# Changes to a minibinder against a barstar domain protein

The target was a barstar (barnase inhibitor) domain-containing protein from Carnobacteriaceae.

Target sequence: MKNKIYYVTSKQWEFVYNNMNKDNLMYFEIDGKEIQTVHAFIDAMIETFRLPDEHRYRFTEPERINGTNWPAFRDRMTDLLWFDDWTAPICFVIKNFSQFIVETKSDREHANDSEYIRDKEYIMWNFEEVILPFWEEEIEQIVVGGEKRVFNVYCVD

Starting binder sequence: SRQERLARILAKVLSRIARRSGDTSRKEYTVTSERTGATLRLVVENGRGRPVGIPDVDEETFDEIDELMMQAAFLLDRKVRAAN

In silico complex, binder last:
């Protein structure tokens, strides 16, 4: 079993969704058209995944690491114990992905800056390298009684 | 823990860097975190590694350091992937 981020067209997504087993599936969706900042992304995730303690995901002083408490977010996305079913497969969908945190003038001006971080890329990297692998394999190694969980992400255009 | 998560991500990225360099004599890196009281120590271990210490700090300050180091891991990983 391998958890992945899939980049698909709307037509491909319609085919995948129509053919997926929806029995006992936990489905989560955000609309990329409405999300242009990390702050907006975190708010959408709080609402969609029902993340506890909504104020935990911001540092008190906004200048700290662009104001977002990413460690807190990663903790919650690798927890999910507030849901009744702890083993159900997860399908997370980002609709209108090309409009999700669109490239800014600053992004273009810093295209060759090796220390510049594009927020969209960092978000997706956290799923690819931290969240998805946790559920795929790490949970059985580091959580007593932890069981692998399917967690796939669909970025749709 | 957050510290162990950071250590695992750093070890993964360092291992990618080693493989990209073509140095087949190097083993995969492991990074362990060691906690004593309110202080944390990240230890880099391979057949030739040495401990990398983090100064004694409270947990809130460590969370900020954790995220800075995670962002650094991201930037290094991106650089490694782009070179291929």
């Amino acid at each position: 079993m391998k958890n992945k981020i899939y980049y698909v067209t709307s037509k491909q997504w319609e085919f995948v969704y129509n053919n997926m087993n929806k029995d006992n599936l936990m489905y989560f969706e955000i609309d990329g058209k409405e999300i242009q900042t990390v702050h907006a992304f975190i708010d959408a995730m709080i609402e969609t995944f029902r993340l506890p303690d909504e104020h935990r995901y911001r540092f008190t002083e906004p200048e700290r690491i662009n104001g977002t408490n990413w460690p807190a977010f990663r903790d919650r996305m690798t927890d999910l114990l507030w849901f009744d079913d702890w083993t159900a497969p997860i399908c997370f969908v980002i609709k209108n992905f090309s409009q999700f945190i669109v490239e800014t003038k600053s992004d273009r001006e810093h295209a060759n800056d090796s220390e510049y971080i594009r927020d969209k890329e960092y978000i997706m990297w956290n799923f690819e390298e931290v969240i998805l692998p946790f559920w795929e394999e790490e949970i059985e190694q580091i959580v007593v009684g932890g069981e692998k969980r399917v967690f796939n992400v669909y970025c749709v255009d | 823990s957050r510290q162990e998560r950071l250590a695992r991500i750093l070890a993964k990225v360092l291992s990618r860097i080693a493989r990209r360099s073509g140095d087949t004599s190097r083993k995969e890196y492991t990074v362990t975190s060691e906690r004593t009281g309110a202080t944390l120590r990240l230890v880099v271990e391979n057949g030739r590694g040495r401990p990398v210490g983090i100064p004694d700090v409270d947990e809130e300050t460590f969370d900020e350091i954790d995220e800075l180091m995670m962002q650094a891991a991201f930037l290094l990983d991106r650089k490694v992937r782009a070179a291929n």

All structures and outcomes here were computed by a structure prediction model, not measured, and real binding may differ.

## Step 1: R81Y

Binder Arg81, on helix 2, formed salt bridges with target Glu128 and Glu129. Replacing it with tyrosine was predicted to diminish binding greatly, so the starting design remained the running best. The model could not place the variant reliably, perhaps because a neutral ring could not balance this acidic pair.

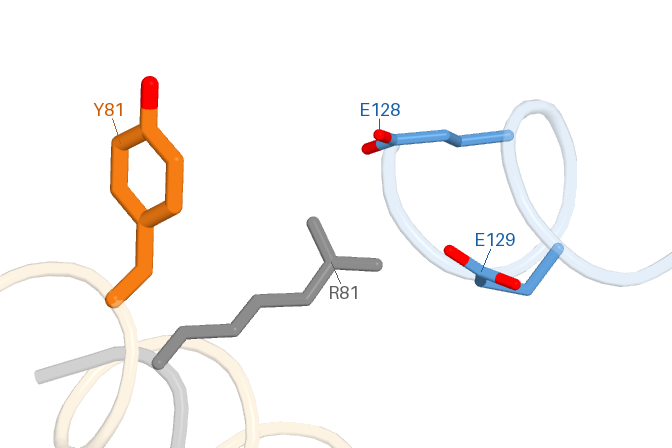
R81Y near target Glu128 and Glu129, with the old side chain gray, the new one orange and target residues blue. Throughout, dashed lines are the polar contacts of just the one model drawn; some don't hold up in repeat predictions, and the text doesn't count them.

## Step 2: R8W

On helix 1, binder Arg8 paired with target Glu138 and lay against Ile142. With tryptophan there, the design was far less likely to bind, by the model, and was set aside. No dependable structure emerged; either lost charge or added bulk may have been responsible.

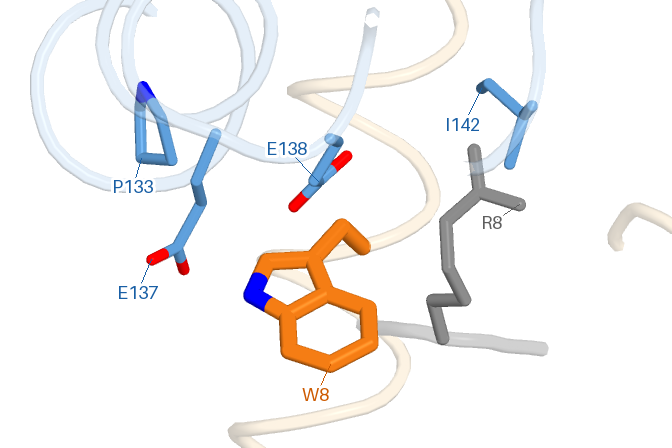
R8W with target Pro133, Glu137, Glu138 and Ile142.

## Step 3: E60D, Q71H and F74R

Binder Glu60 grazed target Arg64. Farther along helix 2, Gln71 and Phe74 both rested on target Ile117 and Tyr122, and the phenylalanine also met Glu121 and Trp125. The changes were predicted to destabilize the complex severely and were dropped. The binding geometry became uncertain. Putting arginine on a largely hydrophobic patch was a plausible cause, though it was not tested alone.

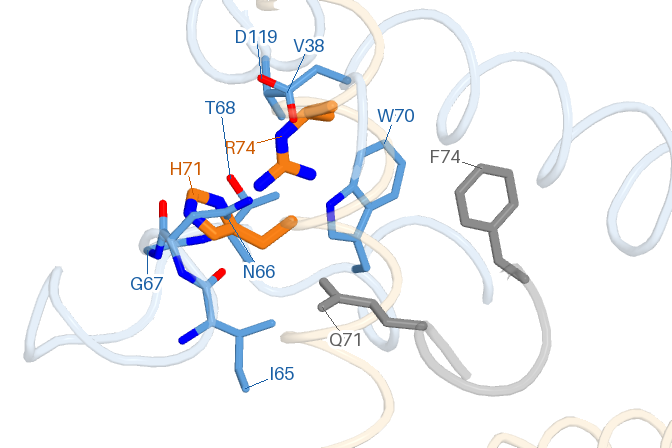
F74R and Q71H with target residues including Ile65, Trp70 and Asp119.

## Step 4: L42F, D66N and L68M

Binder Leu42, on strand 2, had no lasting target contact. On helix 2, Asp66 brushed target Pro71 and Leu68 leaned on target Ile65. Together the changes sharply diminished predicted binding, and none was kept. Without a credible complex, disturbance of the binder's fold could not be distinguished from damage at the interface.

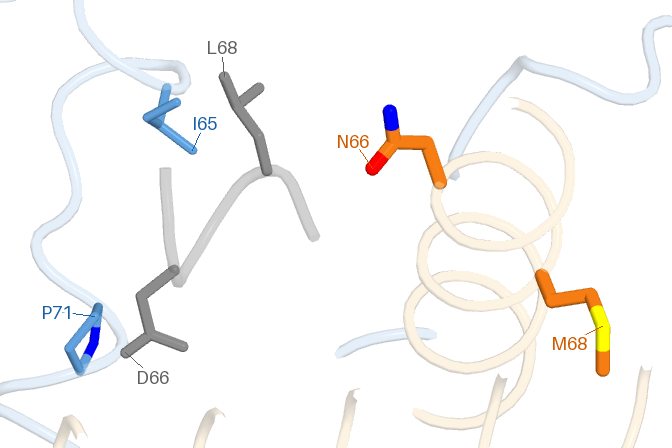
D66N and L68M with target Ile65 and Pro71.

## Step 5: N84Q

Asn84, the binder's C-terminal residue, made no consistent contact with the target. Lengthening it to glutamine was predicted to boost binding greatly, and this design became the running best.

Gln84 found no partner either. Elsewhere, binder Arg5 left the like-charged target Arg74 and reached Ile142. Binder Leu6 and Ile9 met target Asp75 and Thr78, respectively, while binder Arg2 lost target Pro71. Helix 1 may have sat more favorably, but the contacts did not explain how a terminal change caused this.

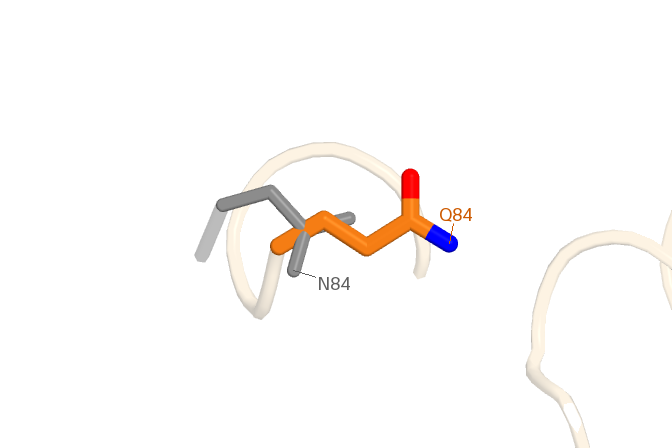
N84Q, with no target residue near enough to show.

## Step 6: R5Y, L6F and R78A

Binder Arg5 formed a salt bridge with target Asp75, hydrogen-bonded to Thr78 and touched Ile142. Binder Leu6 lay against target Asp75, and binder Arg78 hydrogen-bonded to the target backbone at Ser114 and Tyr116. The model rated the variant much less likely to bind, leaving the running best unchanged. Its placement was unresolved. Removing arginines from an acidic surface probably mattered, although the individual effects could not be separated.

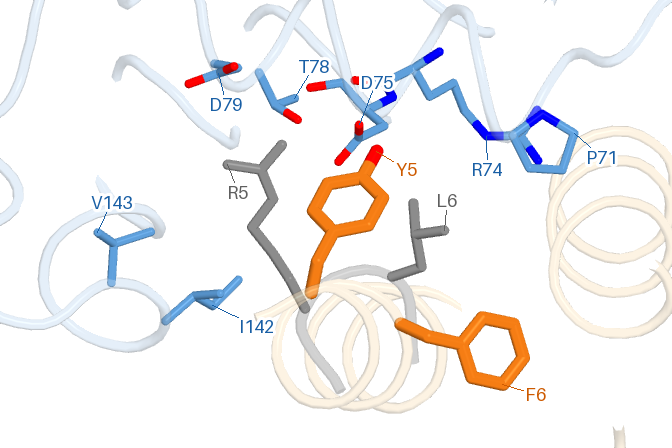
R5Y and L6F with target residues including Asp75, Thr78 and Ile142.

## Step 7: R20E

Binder Arg20, on helix 1, formed a salt bridge with target Glu129. Reversing its charge was predicted to destabilize the complex strongly, so arginine stayed. Glu20 had no stable partner, and helix 1 lost the packing gained in step 5. The salt bridge may have helped hold that helix in position.

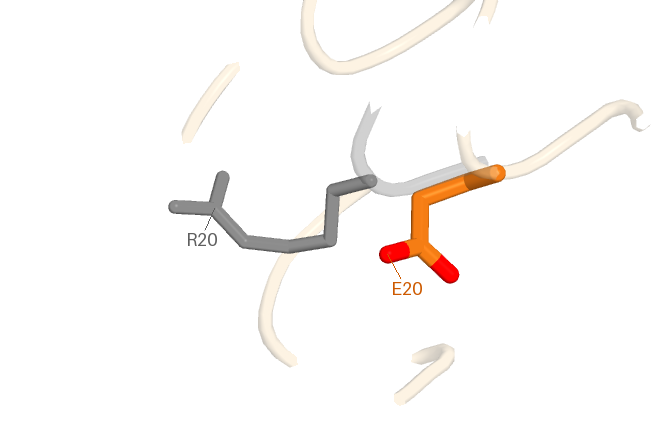
R20E, with no target residue within drawing range.

## Step 8: S33N, R35A and D66E

Binder Ser33, on strand 1, and Arg35, in a loop, lacked persistent target contacts. Binder Asp66 touched target Pro71 and paired with Arg74. This combination was far more likely to bind, by the model, and became the running best.

Glu66 kept the same partners, Asn33 and Ala35 gained none, and binder Arg5 shifted its packing from target Ile142 to Thr78. Glutamate's longer reach might have eased the salt bridge, but the contacts did not account for so large a gain, and no single change could be credited.

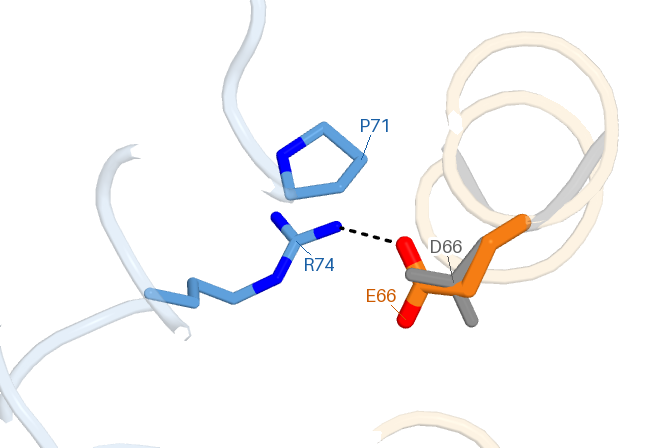
D66E with target Pro71 and Arg74.

## Step 9: R2N, I9V and F74Y

Binder Arg2 paired with target Asp75, and binder Ile9 touched target Thr78 and Phe134. Binder Phe74 nestled among target Ile117, Glu121, Tyr122 and Trp125. Predicted binding was essentially unchanged, and the running best stood.

Asn2 only skimmed target Asp75, and Val9 retained just Phe134. Tyr74 preserved the hydrophobic packing and hydrogen-bonded to target Glu121, while binder Arg81 gained a salt bridge to target Glu128. Gains and losses may have cancelled.

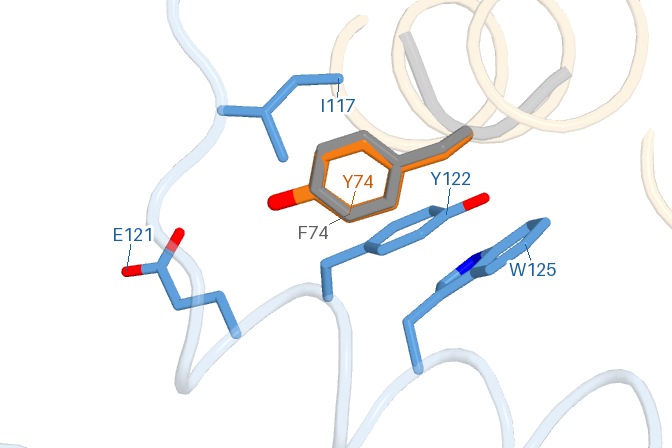
F74Y with target Ile117, Glu121, Tyr122 and Trp125.

## Step 10: R78S

Binder Arg78 now hydrogen-bonded to the backbone of target Tyr116 and formed a salt bridge with Glu121. Serine was predicted to diminish binding substantially and was rejected. Probably too short to reach these partners, it made no regular contact. The binder also shifted, and its Glu60 lost hold of target Phe59 and Thr60, suggesting that the arginine helped anchor helix 2.

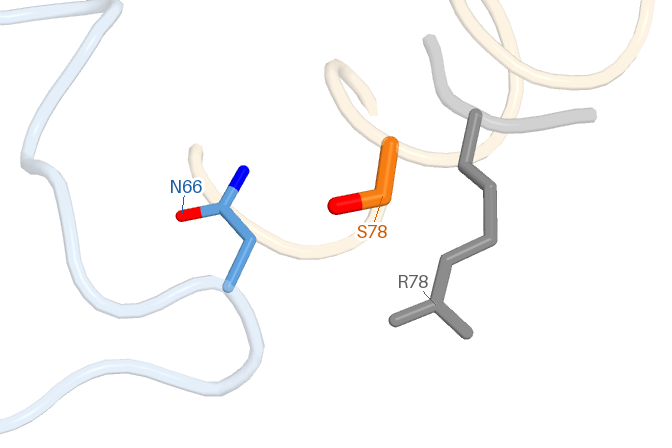
R78S with target Asn66.

## Step 11: K12R, P51I and E59D

Binder Lys12, on helix 1, touched target Glu138 and hydrogen-bonded to Gln141. Neither Pro51, on strand 3, nor Glu59, on helix 2, consistently engaged the target. The variant was about as likely to bind, by the model, and was not adopted. Arg12 traded the hydrogen bond for a salt bridge with target Glu138, apparently an even exchange. Ile51 stayed uninvolved, and Asp59 just reached target Arg56.

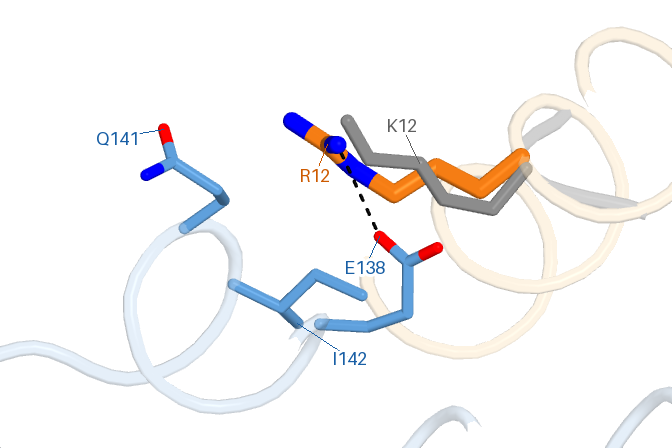
K12R with target Glu138, Gln141 and Ile142.

## Step 12: K12R, R20Y and R78K

Binder Lys12 again started beside target Glu138 and Gln141, with binder Arg20 holding target Glu129 and binder Arg78 holding target Tyr116 and Glu121. A large destabilization of the complex was predicted, and the changes were discarded.

Arg12 bridged target Glu129 and Glu138, but Tyr20 had no partner. Lys78 kept the salt bridge while losing the backbone hydrogen bond. Since K12R had been tolerated in step 11, the other changes were the likelier causes.

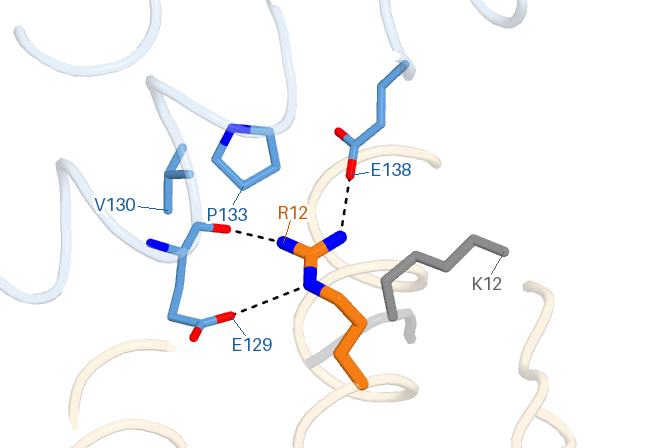
K12R with target Glu129, Val130, Pro133 and Glu138.

## Step 13: T36S, E66S and Q71E

Binder Thr36, in a loop, had no regular target partner. Binder Glu66 engaged target Pro71 and Arg74, and binder Gln71 lay on target Ile117 and Tyr122. The predicted stability of the complex hardly moved, so the running best was retained.

Ser36 remained out of contact, and Ser66 lost the salt bridge. Glu71 kept target Ile117 and paired with target Arg64, which lost its bridge to binder Glu64. The charge at binder position 66 thus seemed dispensable, at least in this combination.

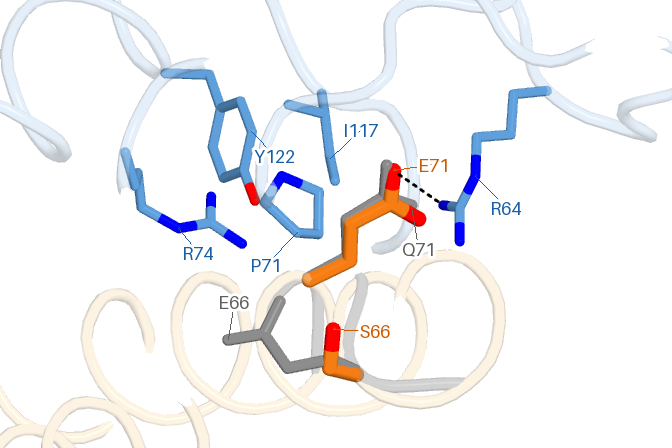
Q71E and E66S with target Arg64, Pro71, Arg74, Ile117 and Tyr122.

## Step 14: R16H

Binder Arg16, on helix 1, formed salt bridges with target Glu129 and Glu138, bonded to the Glu129 backbone and touched Pro133. Histidine was predicted neither to boost nor to diminish binding appreciably and was not carried forward. It hydrogen-bonded to target Glu138. New salt bridges from binder Lys12 and Arg81 to target Glu138 and Glu128, respectively, may have compensated.

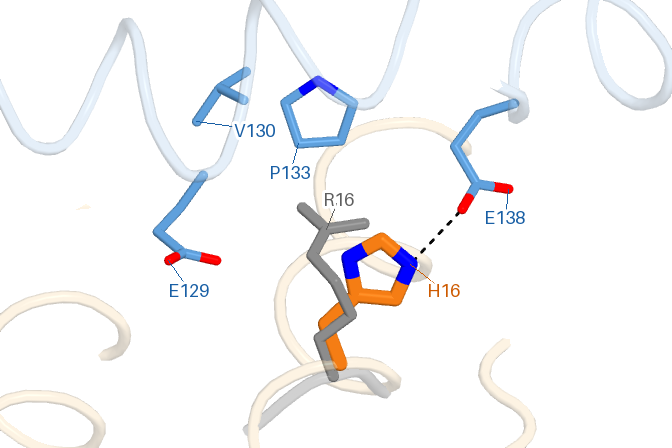
R16H with target Glu129, Val130, Pro133 and Glu138.

## Step 15: R78Y

Tyrosine replaced binder Arg78, the partner of target Glu121 and the Tyr116 backbone. By the model, binding became far less likely, and arginine was retained. No trustworthy arrangement was found. Taken with the earlier replacements, this suggested that the site favored arginine's combination of reach, charge and hydrogen-bond donors.

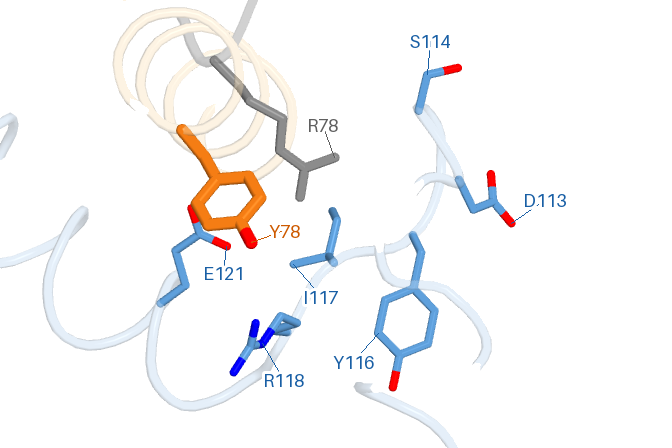
R78Y with target residues including Ser114, Tyr116 and Glu121.

## Step 16: R20G, E67V and F74Q

Binder Arg20 paired with target Glu129. On helix 2, Glu67 paired with target Arg74, hydrogen-bonded to Tyr122 and touched Trp70 and Pro71. Binder Phe74 covered the patch around target Ile117 and Trp125. The changes were predicted to diminish binding drastically and were not kept. The model gave no clear binding mode. Lost salt bridges, lost aromatic packing and glycine's tendency to loosen helices could all have contributed.

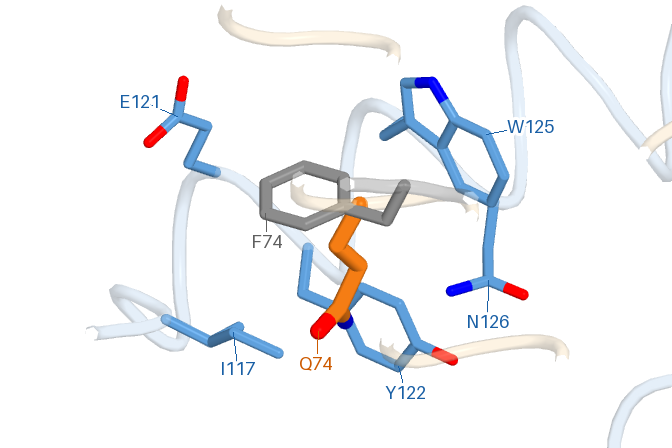
F74Q with target Ile117, Glu121, Tyr122, Trp125 and Asn126.

## The resulting design: S33N, R35A, D66E and N84Q

The best design overall came from step 8. It had a confidently modelled interface and was predicted to be far more likely to bind than the start.

Final binder sequence: SRQERLARILAKVLSRIARRSGDTSRKEYTVTNEATGATLRLVVENGRGRPVGIPDVDEETFDEIEELMMQAAFLLDRKVRAAQ

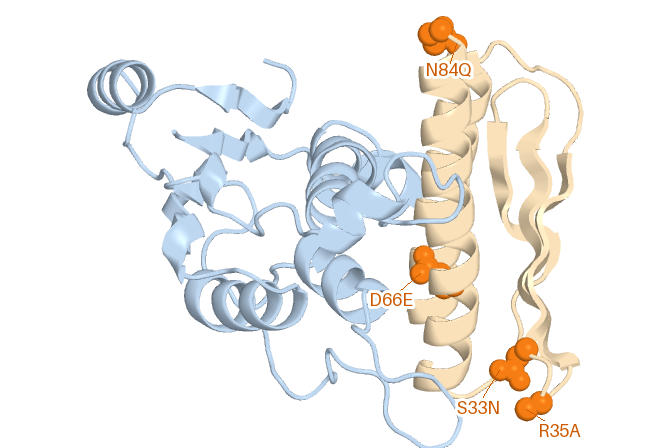
The final complex, with the target pale blue, the binder pale orange and side chains differing from the start as orange spheres.

The predictions favored two binder helices presenting positive charges to the target's acidic residues. Single changes supported arginine at binder position 78, facing target Glu121 and the Tyr116 backbone, and at positions 20 and 81, facing target Glu129. Arginine was also preferred to tryptophan at position 8 in the starting design.

Evidence from combined changes was less direct. It favored an aromatic ring, phenylalanine or tyrosine, at binder position 74 against target Ile117, Tyr122 and Trp125, and was consistent with glutamate at position 67 against target Arg74. Binder positions 2, 9, 12, 16, 66 and 71 tolerated some substitutions, and the gains came from changes that their own contacts did not explain. The predictions argued most clearly against replacing the anchoring arginines with short, aromatic or acidic side chains.